# A nanobody against an actinomycete carrier domain

The starting design is a nanobody that sits against a largely helical face of a carrier domain-containing protein from Actinomycetes. Structures and effects on binding are all computational predictions, not measurements.

Target: MENTELAERLRAVFTDVMGTPPVNGLKTMPEDTENWDSLAQVRLFTAVERDFGLVLPKQLMLIGPDLGAFATAMDSAQ

Starting nanobody: EVQLVESGGGLVQPGGSLRLSCTASGMIYEILMMGWYRQAPGNQRELAATIILEYHAKYADSVKGRFTISRDKNTVYLQMNSLKPEDTAVYYCHLVFLDYYGDLQEYWGQGTQVTVSS

Modelled complex:
């Protein structure tokens, strides 16, 4: 995530989906987040694709290691 | 207009098997998740099994090794083996899909009773 504006937008999308902000920035993990289950992961994926107008790798619909996986994929998709 | 058609429930003795099915139809662009939640009397609805896309299955710990979820296009199946009385519940088909506007939609079936009793 090279742009602080993109980081702030990703934080906002995450907060909207999960109901809480990421507690450890891009290192935030599902085990750090009460509501980050499989449905929430799919919701996060679709929300990021729609909000940023990107096409992301489908494997991001599977619960990953942390929020940084989204930032990395978003940078590669640009 | 999306419809879910569920079947396969019923009454079975402990140790028996049932196979649930659920077919989704209507204005669906892409199915993202299909699965089954269950609700016993007095309890909250809980995940039993779900399949993400067409290949990634996830199970509640209480059913691992006994239940198998699979998906063929718009139909999801739950093979339930070695059934126990605690599996008694209403099983709701759960669908998460993208519509033709690109919006994520969530849909629930009407529920199928599964009763495991002597």
């Amino acid at each position: 995530m090279e742009n602080t504006e993109l980081a702030e937008r990703l934080r906002a999308v995450f907060t909207d989906v999960m109901g809480t902000p990421p507690v450890n920035g891009l290192k935030t993990m599902p085990e750090d987040t009460e509501n980050w289950d499989s449905l929430a992961q799919v919701r996060l994926f679709t929300a990021v694709e729609r909000d940023f107008g990107l096409v992301l790798p489908k494997q991001l619909m599977l619960i990953g290691p942390d929020l940084g996986a989204f930032a990395t994929a978003m940078d590669s998709a640009q | 207009e999306v419809q879910l058609v569920e079947s396969g429930g019923g009454l079975v003795q402990p140790g028996g098997s049932l196979r649930l099915s659920c077919t989704a139809s209507g204005m669906i662009y892409e199915i993202l998740m299909m699965g089954w939640y269950r609700q016993a009397p007095g309890n909250q609805r809980e995940l039993a099994a779900t399949i993400i896309l067409e290949y990634h299955a996830k199970y509640a710990d209480s059913v691992k090794g006994r239940f198998t979820i699979s998906r063929d296009k718009n139909t999801v199946y739950l093979q339930m083996n070695s059934l126990k009385p605690e599996d008694t519940a209403v099983y709701y088909c759960h669908l998460v899909f993208l519509d033709y506007y690109g919006d994520l939609q969530e849909y629930w079936g009407q529920g199928t009773q599964v009763t495991v009793s002597s």

Numbering is sequential along each chain, with no antibody scheme. In CDR1, Leu32 covers the target's Val42 and Met61, Met33 covers its Ser38, Leu39 and Val42, and Glu30 pairs with its Lys58. In CDR2, Ile52 and His56 rest on target Leu62, and Leu53 on Met61. In CDR3, Val96 meets target Leu39, Leu104 lies across Val42, Arg43 and Thr46, and Asp103 and Glu106 form salt bridges with Arg50 and Arg43, respectively.

Each mutant is built on and compared with the reference, the best design so far. Mutations are always in the nanobody.

## CDR3 and the target's basic residues

When F97Y and D103Y are introduced into the starting design, predicted binding improves. Tyr103 replaces the salt bridge to target Arg50 with a hydrogen bond and packing, which plausibly suits arginine's flat guanidinium and long stem. Glu106 also gains contact with target Leu39. Position 97 has no persistent contact either way, though its contribution cannot be separated out. This mutant becomes the reference.

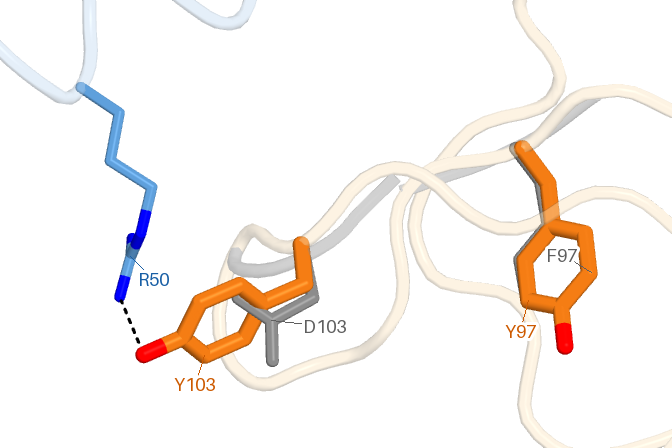
D103Y and F97Y with target Arg50, showing old side chains in gray, new ones in orange and target residues in blue. Here and below, any dashes link polar atoms that lie close in one sampled model; the text goes by what most predictions agree on, which may be fewer bonds.

The E30A/Y55H mutant looks like a step backward in the model. Alanine cannot keep the salt bridge to target Lys58, and His55 loses the tyrosine's glancing contact with Leu62. The lost charge pair is the likelier cause.

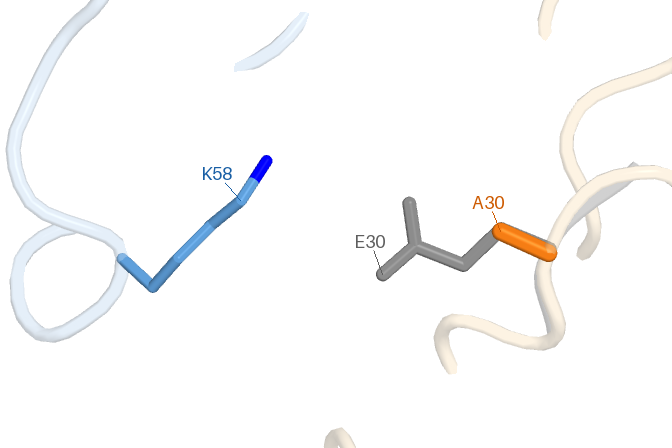
E30A with target Lys58.

Introduced into the reference, G102M and L104V impair predicted binding. Residue 102, previously just brushing target Arg50, now hydrogen-bonds to it through the backbone, but Tyr103 loses its own bond to that arginine. Val104 keeps target Arg43 and Thr46 while giving up Val42, and the binder's His94 leaves Leu39. The new bond apparently does not repay these losses.

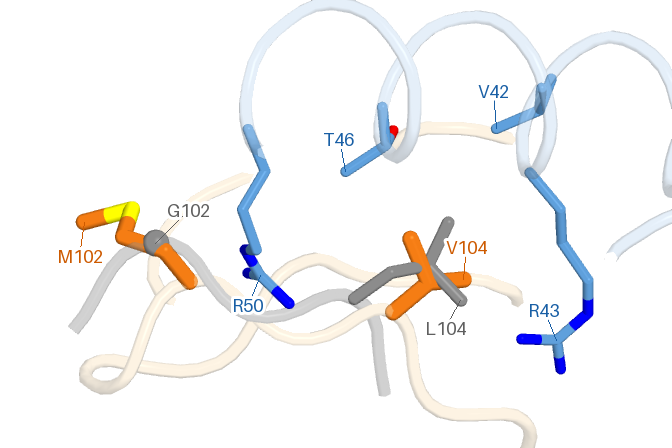
L104V and G102M with target Val42, Arg43, Thr46 and Arg50.

For V96W with Y103L, the prediction is that binding is sharply down, with no reliable placement of the nanobody. Tryptophan may be too large for the valine's place against target Leu39, and a leucine side chain cannot hydrogen-bond to Arg50.

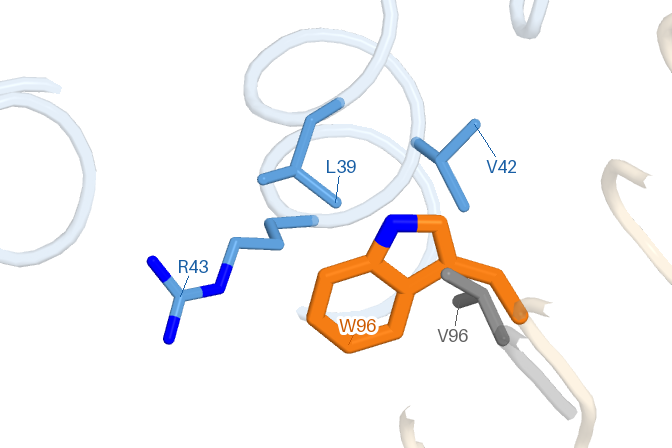
V96W with target Leu39, Val42 and Arg43.

The calculations indicate that L104F and E106Y strongly disfavor the complex, leaving its arrangement uncertain. Tyr106 lacks the charge that paired with target Arg43, and two large rings may crowd the helix where leucine and glutamate fitted.

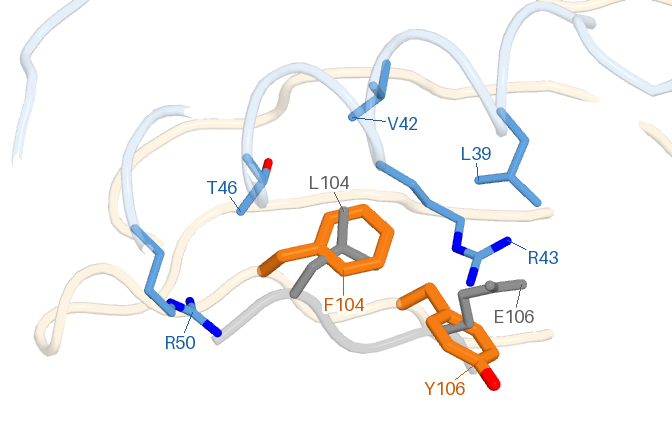
L104F and E106Y with target Leu39, Val42, Arg43, Thr46 and Arg50.

## The Met61–Leu62 patch and the neighboring helix

With L53K and Y55K in the reference, predicted binding is greatly weakened and no convincing pose emerges. The original residues lie against target Met61 and, lightly, Leu62. Lysines probably suit this greasy patch poorly, especially with the target's own Lys58 nearby.

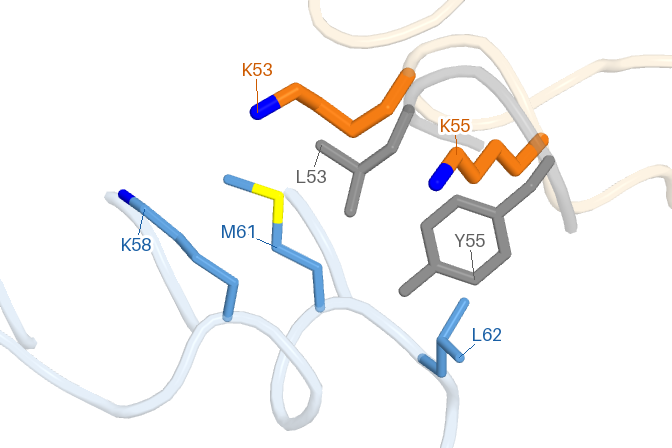
L53K and Y55K with target Lys58, Met61 and Leu62.

The I52V/L104H mutant looks like an improvement in the model. Although smaller, Val52 adds target Val42 and Met61 to the isoleucine's contact with Leu62. His104 gives up Val42, stays against Arg43 and Thr46, and adds a hydrogen bond to the threonine. Val96 and Glu106 both lose target Leu39. The pair may work by dividing the job, with valine covering nonpolar surface and histidine satisfying a hydroxyl. Both mutations enter the reference.

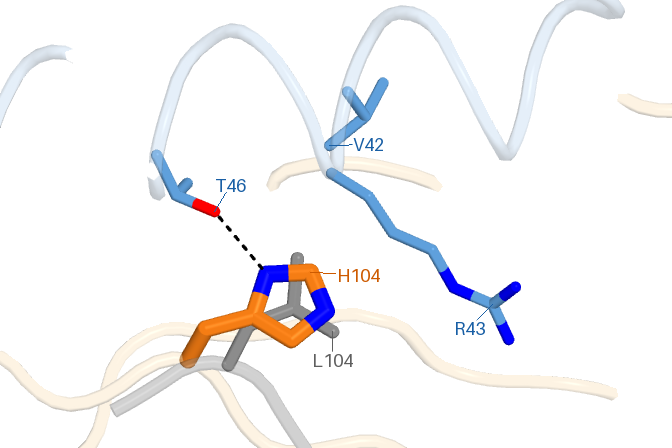
L104H with target Val42, Arg43 and Thr46.

Added to this new reference, Y55R and H104R severely impair computed binding, and the model cannot settle on a complex. Arg104 replaces the partner of target Thr46 and would put positive charge beside Arg43, so repulsion is plausible. Arg55 brings another charge to the edge of target Leu62.

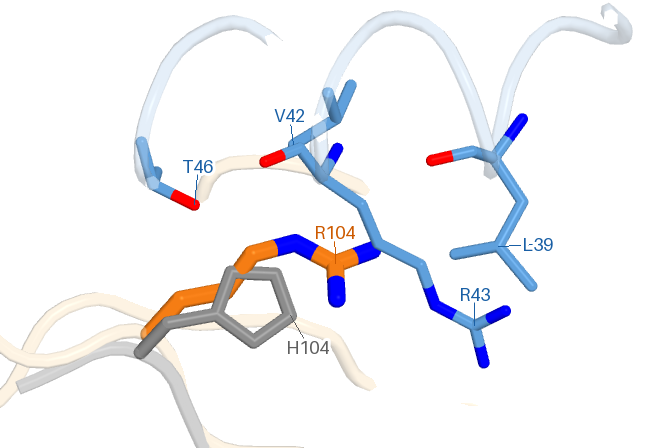
H104R, overlaid on the earlier design's pose, with target Leu39, Val42, Arg43 and Thr46.

The call for E30L with Y55F is that predicted binding falls steeply, without a trustworthy pose. Phe55 removes only a hydroxyl from a residue grazing target Leu62, whereas Leu30 removes the charge facing Lys58. That points to the salt bridge again, although both mutants at position 30 also change Tyr55.

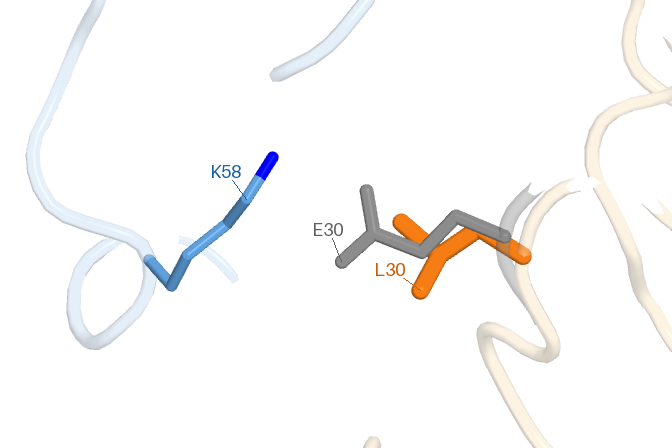
E30L with target Lys58.

## Around Arg50 and Arg43

By calculation, Y101K and Y103D strongly disfavor complex formation. Tyr101 skimmed target Arg50 and Tyr103 was bonded and packed against it, but neither replacement holds a stable contact. Restoring Asp103 therefore does not restore the original salt bridge, perhaps because Lys101 or the mutations adopted since then alter the loop.

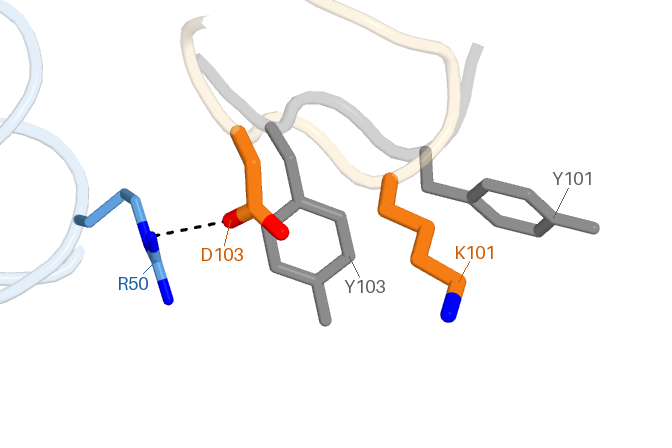
Y103D and Y101K with target Arg50.

When L32G and Y103E go into the reference, predicted binding is much weaker and the docking becomes uncertain. Glycine removes the side chain covering target Val42 and Met61. Glutamate could in principle pair with Arg50, but lacks the tyrosine's broad packing surface.

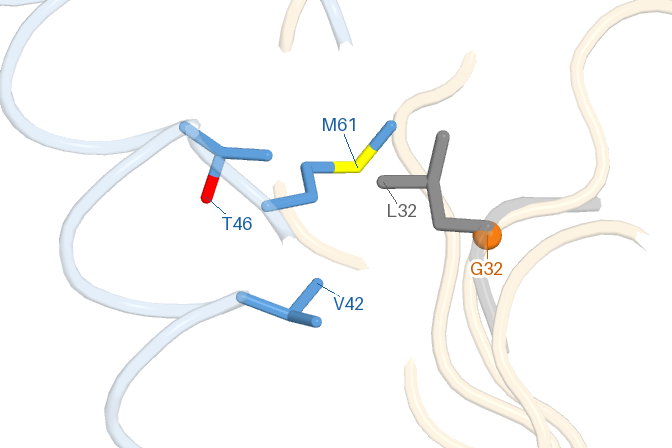
L32G, overlaid on the earlier design's pose, with target Val42, Thr46 and Met61.

The Y103V/E106Q mutant looks like a large computed setback, with no dependable pose. Valine offers target Arg50 neither a ring nor a hydroxyl, and glutamine keeps the shape of glutamate without the charge that complements Arg43. Either loss could be responsible.

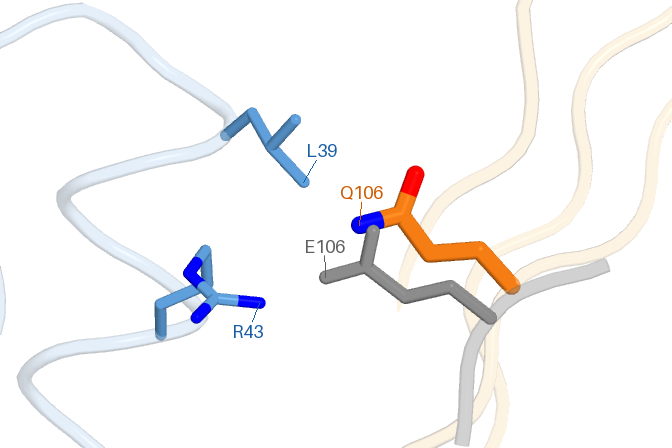
E106Q with target Leu39 and Arg43.

In this binder, G102D and E106S are predicted to impair binding badly, again leaving the placement unresolved. Serine is too short and uncharged to replace the salt bridge to target Arg43. An aspartate near Arg50 evidently does not compensate, and the loop may need the glycine's flexibility.

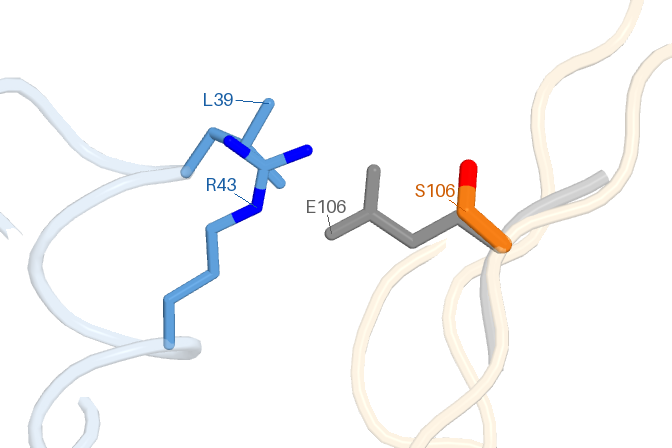
E106S with target Leu39 and Arg43.

## Around Ser38 and Val42

For L32V with M33S, computed binding is far down and no clear pose is found. Both mutations shorten side chains that meet at target Val42, probably uncovering nonpolar surface from Leu39 across to Met61.

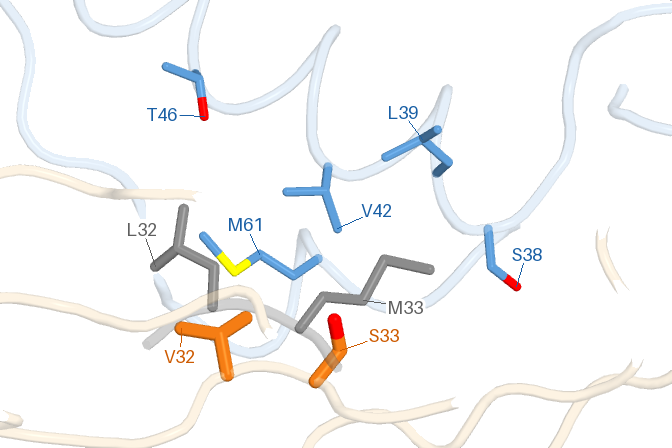
L32V and M33S with target Ser38, Leu39, Val42, Thr46 and Met61.

The calculations indicate that K58N and Y100E favor the complex. The binder's Lys58 only grazed target Ser38 and Ile63, whereas Asn58 sits against Ser38. The binder's Thr50 gains a hydrogen bond to that serine, while Met33 loses contact with it. Position 100 makes no lasting contact before or after. A better polar fit around Ser38 may explain the gain, as may less positive charge facing a basic surface. Both mutations join the reference.

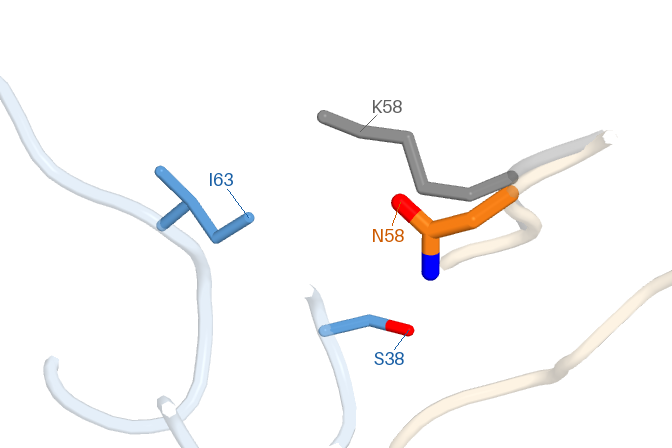
K58N with target Ser38 and Ile63.

When Y29T and T50N are introduced, predicted binding weakens greatly. Asn50 keeps the hydrogen bond to target Ser38, and position 29 has no regular contact in either form, so local contacts do not explain the result. The losses appear in CDR3, where Tyr103 no longer packs against target Arg50, and His104 loses both its Arg43 contact and its bond to Thr46. A shift in loops or docking is possible.

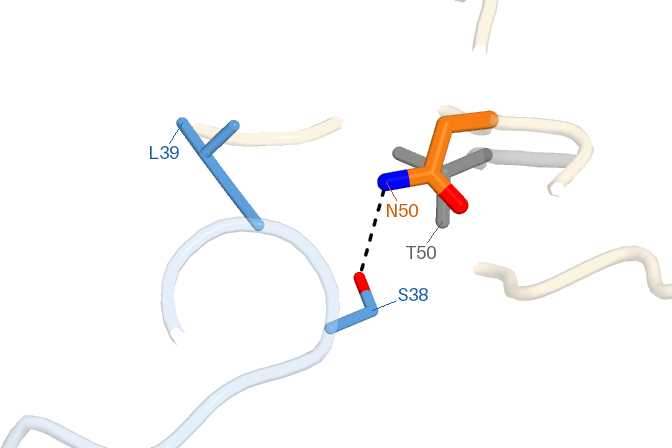
T50N with target Ser38 and Leu39.

## What the target asks of a binder

The best design carries I52V, K58N, F97Y, Y100E, D103Y and L104H. It is predicted to bind far better than the start, with a confidently modelled interface.

Final nanobody: EVQLVESGGGLVQPGGSLRLSCTASGMIYEILMMGWYRQAPGNQRELAATIVLEYHANYADSVKGRFTISRDKNTVYLQMNSLKPEDTAVYYCHLVYLDEYGYHQEYWGQGTQVTVSS

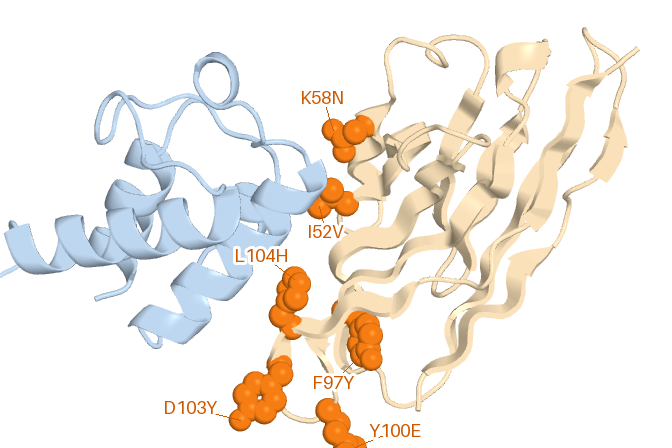
The whole final complex, with the target in pale blue, the binder in pale orange and side chains that differ from the start as orange spheres.

Because the mutations come in pairs, individual preferences remain inferences. The predictions favor a nonpolar center, with the binder's Leu32, Met33, Val52 and Leu53 covering target Leu39, Val42, Met61 and Leu62. The rings of Tyr55 and His56 add to the cover on Leu62, and His94 to that on Leu39.

Around that center, they favor acidic residues at binder positions 30 and 106, facing target Lys58 and Arg43. Target Arg50 is best served here by Tyr103, which both packs and hydrogen-bonds, and Thr46 by the compact polar ring of His104. Target Ser38 suits the small polar pair of Thr50 and Asn58.

The predictions argue against shortening Leu32 and Met33, neutralizing Glu30 or Glu106, or trading Tyr103 for an acidic or aliphatic residue. They also disfavor extra bulk at binder positions 96 and 104, replacing Gly102, and adding lysine or arginine beside the target's hydrophobic patch or basic side chains.